Client: The target is a pentapeptide repeat-containing protein from Hyphomicrobiales, with this sequence: MNHRIQSRTHPTVNLRGAFIRHTDLSNADLRQADLSRVDASGAAFRNSDFQDALLSGTILRGADLTGARNLTAAQLAAAIIDEHTRLPNYIDRQTLTGKTGDTVGAGA

The starting binder is a nanobody: QVQLVESGGGLVQAGGSLRLSCAVSGRTSSIFLVGWFRQAPGKEREFVAGILWSLGKPYVADSAKGRFTISRDNAKNSVYLQMDSLKPEDTALYYCAATDGRNLEYYGPAEFYNYWGQGTQVTVSS

The two are predicted to dock like this:
């Protein structure tokens, strides 16, 4: 019930296909945001809320996701990360092994 | 197809404050960035602050950091520039501008903005 009411009042963020390299999107409300095919290389998303955000084809090489909330391994599997991508504590980099060829050990 | 109307300019003493408003209308769903620029007589237009439209994320020029705050009211499709601790060198014609270009790296250069308001004068007396 509360989910539905909250979702109805939340404006949808559409960044699909945008170039946001090396920009600061920390502390952002990205719930249900369309980040598909975004080039977010080196961008900061510290403490941003990713609940139900679309990350299909999103380039997150070197991005800082430290403290990101409601981010799932499944969302990241659809994105492109590398050894320099900083992940929130609750995501185990090993669940992402083989993604984009990263060989880094346990997450940052 | 996007219209921008500035308001809130005026005369203010040094150290004072003003709040500029930019009413945005038309095809607002296509807007990527909204920014404030200013132009003093005989000078080029310069970036002051901008906002990523859909997210409300602000970007502020170094000369304005700590003094100016940009924000968006989603319900009113309006962008505000709160200007505090005003100095005589802040005197200029202030323009609201918007772009549908989807590259955030280019939030500063004026040539990447497609839509412009008529401007509102800010005069800061010493």
């Amino acid at each position: 019930m509360n989910h539905r009411i909250q979702s109805r009042t939340h404006p949808t963020v559409n960044l699909r296909g945008a170039f946001i390299r090396h920009t600061d999107l920390s502390n952002a409300d990205l719930r249900q945001a369309d980040l598909s095919r975004v080039d977010a290389s080196g961008a900061a998303f510290r403490n941003s809320d990713f609940q139900d955000a679309l990350l299909s084809g999103t380039i997150l090489r070197g991005a800082d996701l430290t403290g990101a909330r409601n981010l799932t391994a499944a969302q990241l599997a659809a994105a492109i990360i590398d050894e320099h991508t900083r992940l929130p504590n609750y995501i185990d980099r090993q669940t992402l092994t083989g993604k984009t060829g990263d060989t880094v050990g346990a997450g940052a | 197809q996007v219209q921008l109307v500035e308001s809130g300019g005026g005369l203010v003493q040094a150290g004072g404050s003003l709040r500029l408003s930019c009413a945005v209308s038309g095809r607002t769903s296509s807007i990527f960035l909204v920014g404030w620029f200013r132009q003093a007589p005989g000078k080029e237009r310069e970036f002051v602050a901008g906002i990523l439209w859909s997210l409300g994320k602000p970007y502020v020029a170094d000369s304005a950091k700590g003094r100016f705050t940009i924000s968006r009211d989603n319900a009113k499709n309006s962008v505000y520039l709160q200007m505090d601790s005003l100095k005589p060198e802040d005197t200029a014609l202030y323009y609201c501008a918007a772009t549908d270009g989807r590259n955030l790296e280019y939030y500063g250069p004026a040539e990447f903005y497609n839509y412009w308001g008529q401007g509102t004068q800010v005069t800061v007396s010493s």

How does it sit on the target?

Consultant: It lies against target loops. Numbering runs sequentially along each chain, with no antibody scheme. In CDR3, the binder's R102 and L104 form main-chain hydrogen bonds with the backbone of target F19, while N103 rests against that residue. R102 also hydrogen-bonds to the target backbone at N14 and R16 and, like F32 of CDR1, touches target A18. L104 covers target I20 and T23.

In CDR2, L52 meets target L15, S54 meets target V13, and L55 nestles against target V13, A28 and L30. K57 lies along target L25 and hydrogen-bonds to the target backbone at S26, as Y59 does at target D24.

Every structure and outcome here is a model's prediction, with nothing measured in a lab.

Client: Are the binder mutations S54->T, Y59->V and L104->I harmful or helpful to the complex?

Consultant: Neither; they are predicted to be roughly neutral. V59 loses the hydrogen bond to target D24, and T54 only grazes the target. I104 holds target F19 and I20 but releases T23, while R102 gains target L15. The Y59 bond seems dispensable in this combination. The starting design remains the incumbent, the best so far, on which each round builds.

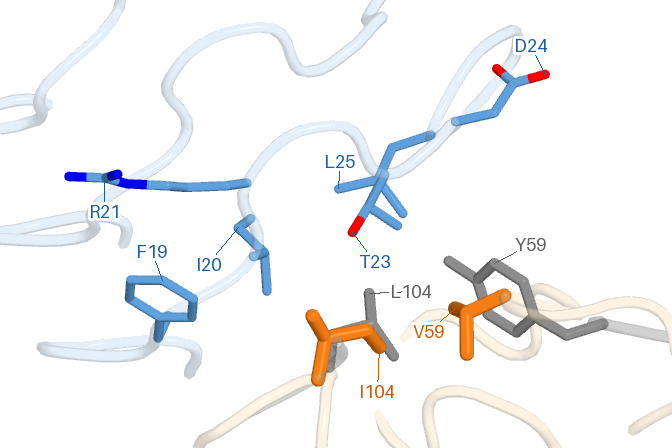
L104->I and Y59->V near target F19, I20, T23 and D24, with old side chains gray, new ones orange and target residues blue. Here and below, any dashes link polar atoms that lie close in one sampled model; only those that persist from model to model count as bonds in the text.

Client: Would you expect Y59->D with R102->M to destabilise the complex?

Consultant: Yes, it is likely destabilised severely, with no reliable placement of the binder. Both mutations remove side chains that hydrogen-bond to the target backbone, and D59 may also be repelled by target D24. Their effects cannot be separated.

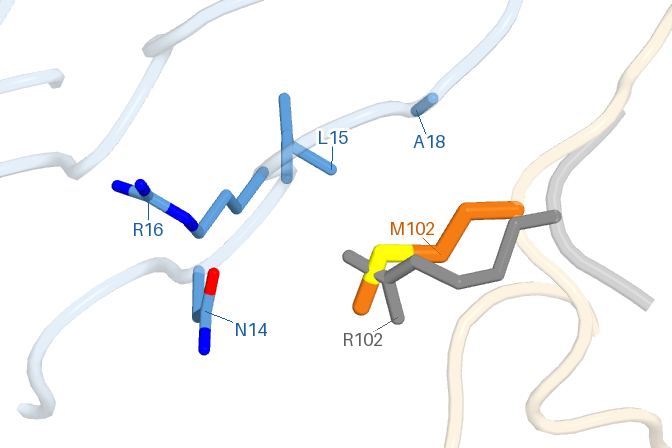
R102->M beside target N14, L15, R16 and A18.

Client: Does the variant with L55->F and Y59->V outperform the incumbent at binding?

Consultant: No, it is predicted to underperform. F55 keeps the leucine's partners and adds target L25, and binder N74 reaches target P11. However, L52 leaves target L15 and the bond to target D24 goes. The bulkier ring may shift CDR2; extra contact need not mean better fit.

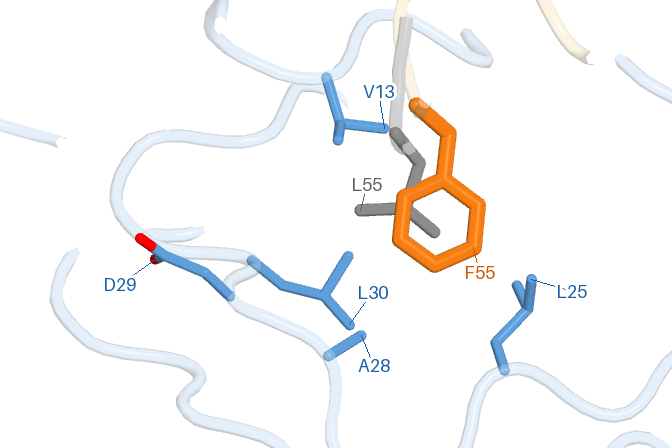
L55->F among target V13, L25, A28 and L30.

Client: Predict the outcome of K57->P, Y59->R and R102->S on complex formation.

Consultant: It is predicted to be strongly disfavoured, and no convincing arrangement emerges. The replaced side chains hydrogen-bond to target S26, D24, N14 and R16, so CDR2 and CDR3 probably lose their footing together.

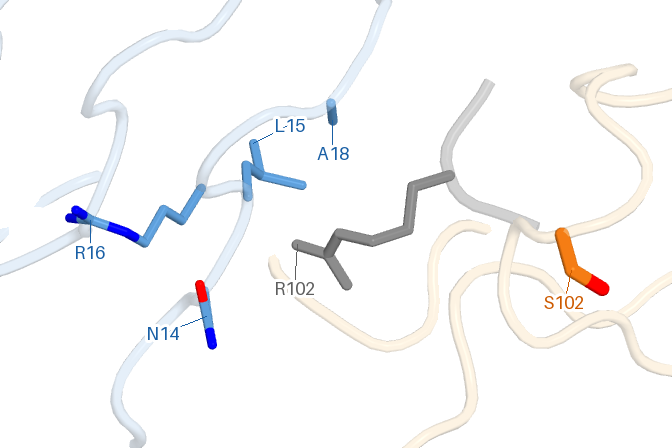
R102->S laid onto the incumbent's pose, near target N14, R16 and A18.

Client: Is L52->R with Y59->H harmful or helpful?

Consultant: Very harmful, according to the prediction, which leaves the binding position uncertain. Arginine would put a charge where L52 meets the greasy target L15, and the shorter histidine may not reach target D24.

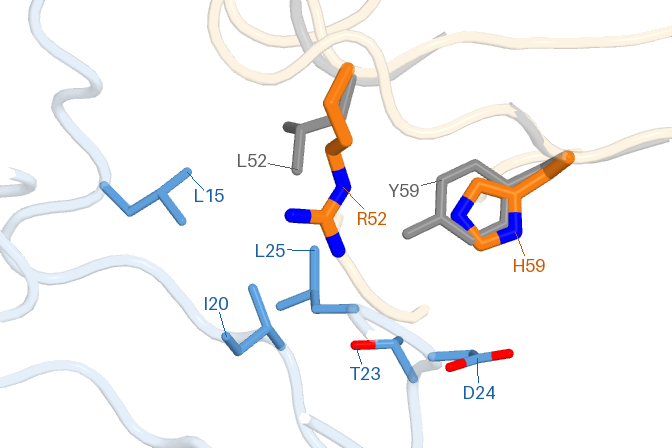
L52->R and Y59->H overlaid on the incumbent's pose, near target L15, D24 and L25.

Client: Would L55->V, R102->Y and L104->P destabilise the complex?

Consultant: Yes, a large destabilisation is likely, with no dependable docking. Proline lacks the amide hydrogen for backbone pairing, so P104 could disrupt the link to target F19. The shorter V55 and bulky Y102 may also fit poorly.

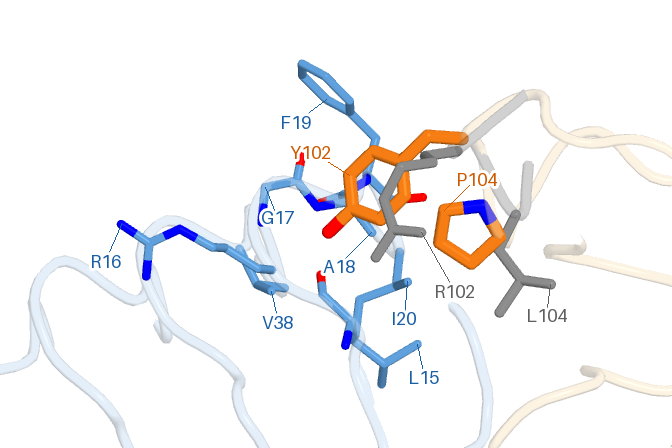
R102->Y and L104->P placed on the incumbent's pose, near target R16, A18, F19 and I20.

Client: Do L52->Y, K57->H and E105->Q together outperform the incumbent?

Consultant: No, they are predicted to underperform badly, and the binder's position is unresolved. Rings may fit poorly where flexible chains meet target L15 and L25. Binder E105 only brushes target F19, R21 and H22 in the incumbent, so its part is unclear.

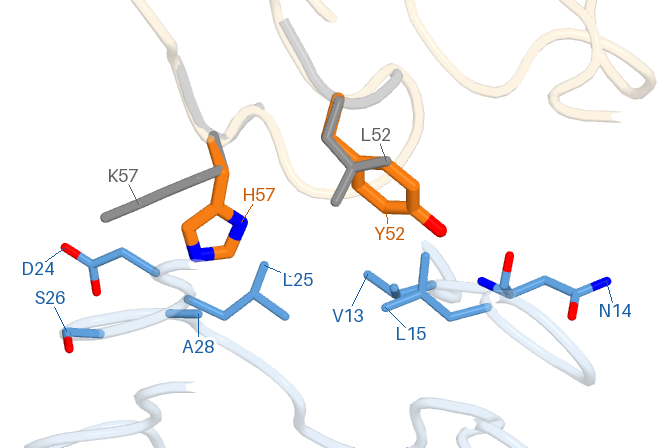
K57->H and L52->Y laid onto the incumbent's pose, near target L15, L25 and S26.

Client: What do you predict for complex formation with K57->M and A110->P?

Consultant: It is predicted to be favoured, and both mutations enter the incumbent. M57 gives up the hydrogen bond to target S26 but keeps target L25 and adds A28. An uncharged, flexible chain plausibly suits that nonpolar patch. Position 110 has no lasting target contact either way, but proline might stiffen CDR3, so neither mutation gets sole credit.

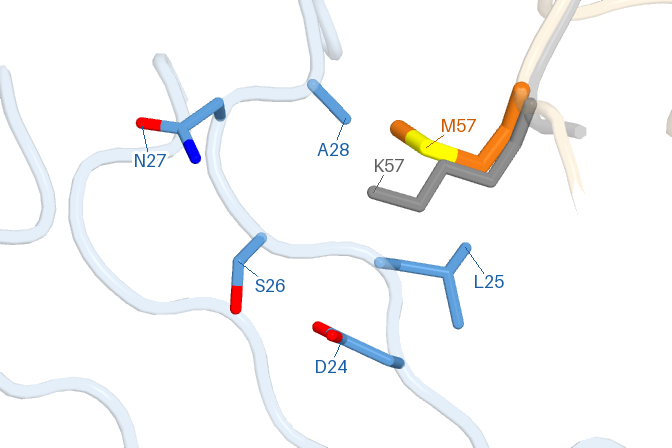
K57->M beside target L25, S26 and A28.

Client: Are G56->S, G101->T and R102->M harmful or helpful?

Consultant: Harmful, in the prediction. M102 retains the backbone pairing with target F19 and lies against target L15 and A18, but loses the arginine's bonds to target N14 and R16. Positions 56 and 101 stay off the target, though replacing glycines could restrict the loops.

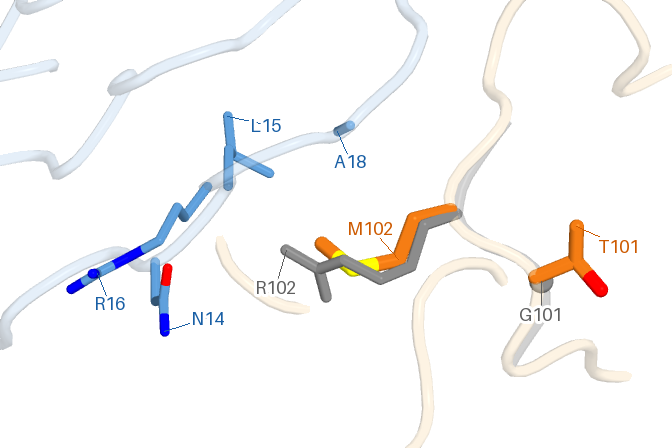
R102->M and G101->T with target N14, L15, R16 and A18.

Client: Would you expect R102->V, L104->Y and E105->Q to destabilise the complex?

Consultant: Yes, probably greatly; no trustworthy pose results. In this incumbent, E105 forms a salt bridge with target R21, which neutral glutamine cannot reproduce. Valine lacks the arginine's hydrogen-bonding group, and tyrosine may crowd target I20 and T23.

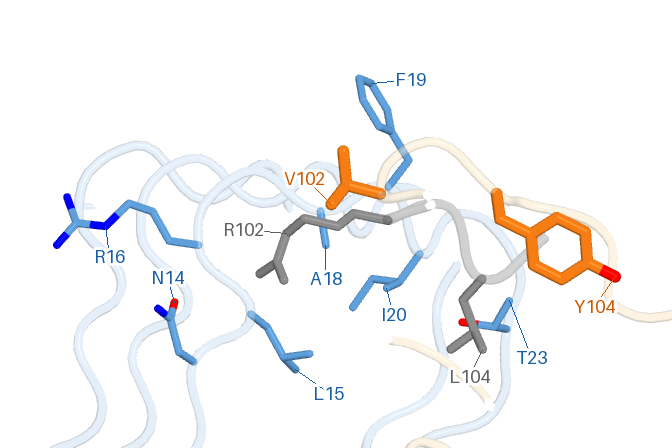
R102->V and L104->Y overlaid on the incumbent's pose, near target R16, F19, I20 and T23.

Client: Does the variant with T28->I, N103->P and E105->D outperform the incumbent?

Consultant: No, it is expected to fall far short, with no clear binding mode. Proline replaces a contact with target F19 and might distort the stretch that pairs with its backbone. The shorter D105 may struggle to reach target R21. Binder T28 has no regular contact to lose.

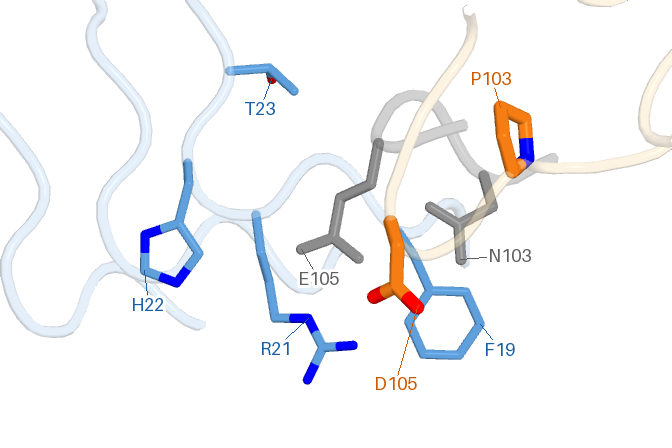
E105->D and N103->P placed on the incumbent's pose, near target F19, R21 and H22.

Client: Predict how S54->A with R102->M affects complex formation.

Consultant: It is predicted to be disfavoured. A54 settles against target V13, which the serine only skims in this incumbent. But M102 again forfeits the bonds to target N14 and R16, and L52 slips off target L15. Those losses may outweigh the new packing.

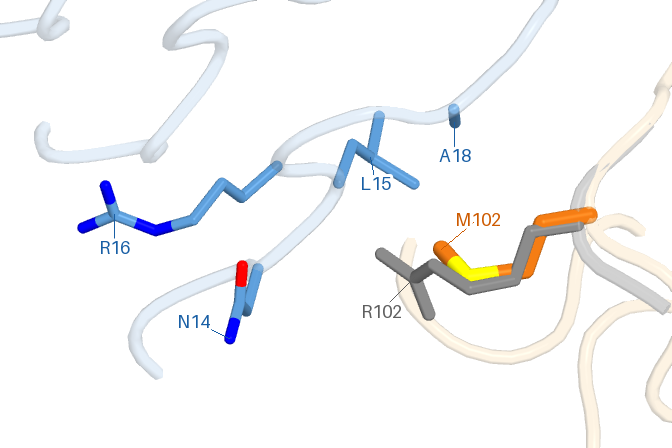
R102->M near target N14, L15, R16 and A18.

Client: Is S54->T with R102->N harmful or helpful?

Consultant: It is predicted to be harmful. T54 meets target V13, and N102 both pairs with and rests against target F19. Asparagine seems too short to reproduce the arginine's contacts with target N14, R16 and A18, all of which disappear.

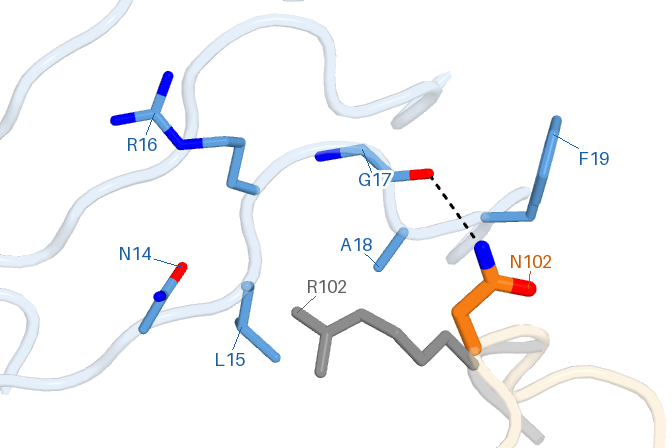
R102->N with target N14, R16, A18 and F19.

Client: Would G101->T, N103->E and Y106->R destabilise the complex?

Consultant: No, it is likely stabilised, and all three carry forward. E103 leans on target F19 as the asparagine does, while positions 101 and 106 still make no sustained contact. Nearby, R102 gains packing with target L15, and E105 with target F19. CDR3 may be seated better, though the responsible mutation is unknown.

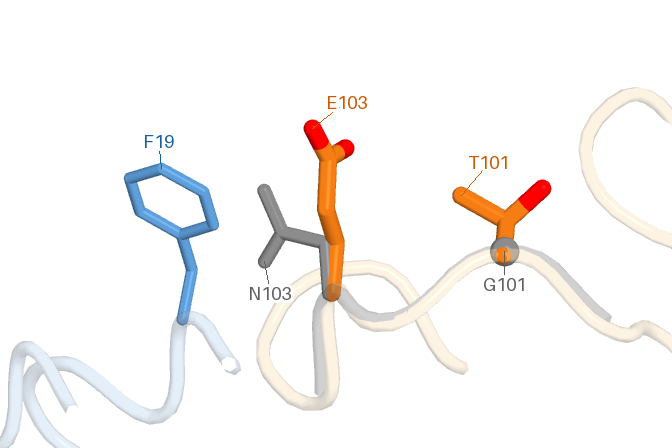
N103->E and G101->T with target F19.

Client: Do S54->A, R102->M and P109->S outperform the new incumbent?

Consultant: No, the two designs are predicted to perform alike, so the incumbent stays. A54 keeps target V13, M102 drops the bonds to target N14 and R16, and L52 loses target L15. Earlier, S54->A with R102->M ranks worse; the remodelled CDR3 or S109, itself off the target, may cushion the cost here.

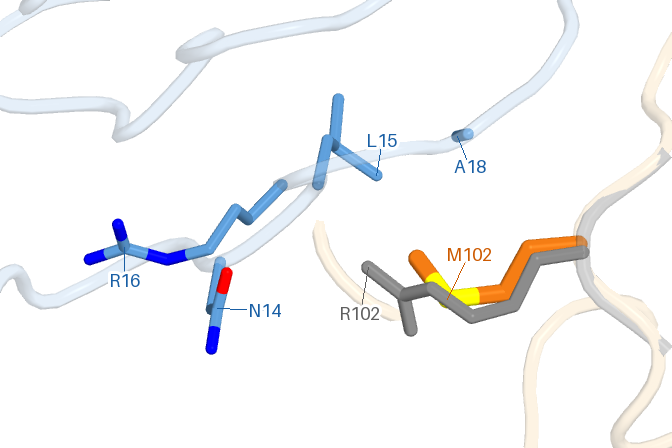
R102->M alongside target N14, L15, R16 and A18.

Client: What is the outlook for complex formation with D100->T, R102->M and F112->L?

Consultant: It is predicted to be strongly disfavoured. M102 keeps target L15, A18 and F19 without the arginine's side-chain bonds, L52 loses target L15, and E105 comes away from target F19. Positions 100 and 112 have no persistent contact before or after, so the contacts hardly explain so large a drop.

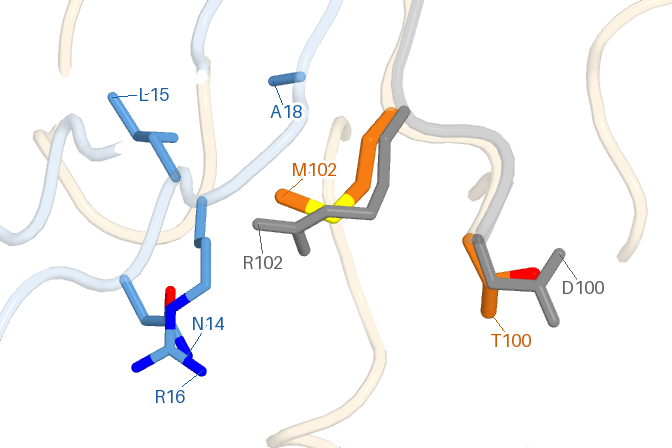
R102->M and D100->T with target N14, L15, R16 and A18.

Client: Are R102->M, P109->S and F112->L harmful or helpful?

Consultant: Helpful, the prediction says, and all three join the incumbent. The contacts do not show why. M102 keeps target L15, A18 and F19 but loses the bonds to N14 and R16, L52 loosens from target L15, and S109 and L112 stay off the interface.

The previous variant differs only in having T100 and P109, so keeping D100, gaining S109, or both must matter in the model, perhaps through loop shape.

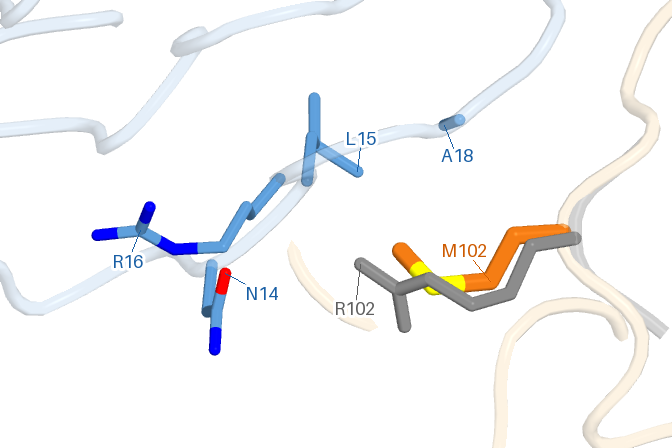
R102->M next to target N14, L15, R16 and A18.

Client: Would you expect F32->V, L52->G and L104->K to destabilise the complex?

Consultant: Yes, it is likely much less stable, with no credible placement. Lysine would bring a charge to where L104 now covers target I20, T23 and L25. Shrinking F32 and the lightly engaged L52 probably also uncovers target L15.

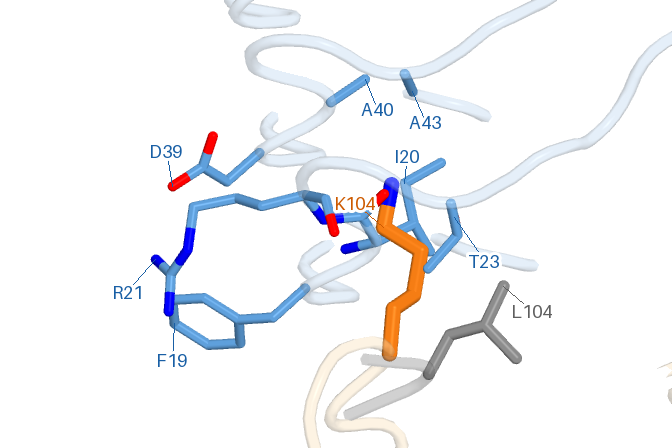
L104->K laid onto the incumbent's pose, near target F19, I20, R21 and T23.

Client: Does the variant with F32->L, S54->V and L104->T outperform the incumbent?

Consultant: No, it is predicted to underperform by a wide margin, without a well-defined pose. Smaller, more polar threonine probably covers target I20, T23 and L25 poorly. Losing the F32 ring at target L15, or adding a branched V54 beside target V13, could contribute too.

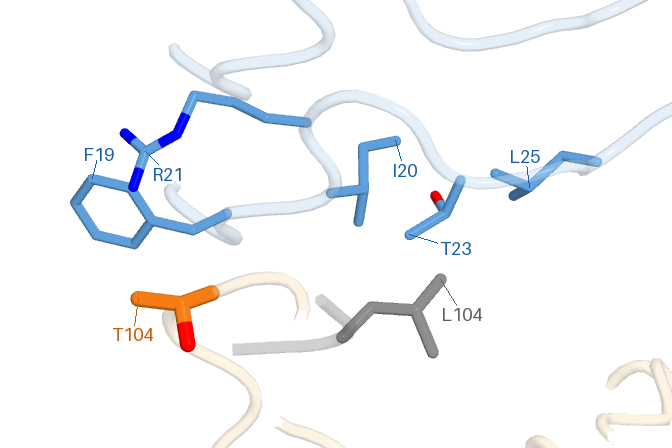
L104->T overlaid on the incumbent's pose, near target F19, I20, T23 and L25.

Client: Which design comes out best overall?

Consultant: The one carrying K57->M, G101->T, R102->M, N103->E, Y106->R, P109->S, A110->P and F112->L. Its predicted interface is confident and ranks far above the starting one.

Its sequence is: QVQLVESGGGLVQAGGSLRLSCAVSGRTSSIFLVGWFRQAPGKEREFVAGILWSLGMPYVADSAKGRFTISRDNAKNSVYLQMDSLKPEDTALYYCAATDTMELERYGSPELYNYWGQGTQVTVSS

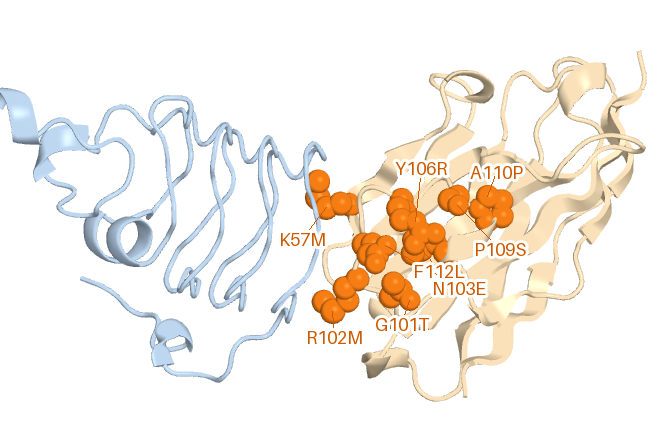
The whole final complex, with the target pale blue, the binder pale orange and side chains that differ from the start as orange spheres.

Client: What does this target want from a binder?

Consultant: The predictions favour backbone pairing surrounded by nonpolar packing. Binder positions 102 and 104 pair with the main chain of target F19. Leucine at 104 covers target I20, T23 and L25, and isoleucine appears tolerated. At 102, arginine or methionine can lie along target L15 and A18, although methionine comes out ahead only alongside particular CDR3 changes. E103 and E105 rest on target F19, with E105 also beside the positive target R21.

Elsewhere, they favour an aromatic F32 on target L15, a small residue at 54 on target V13, L55 on target V13 and L30, and M57 on target L25 and A28. Y59 keeps its bond to the backbone of target D24, though that may not be essential.

They discourage proline at 57, 103 or 104, charge at 52, 59 or 104, rings at 52, 55 or 104, and short side chains at 102, with the caution that all this evidence comes from combined mutations. They also favour tuning CDR3 as a whole, since residues that stay off the target can decide how the same interface mutation fares.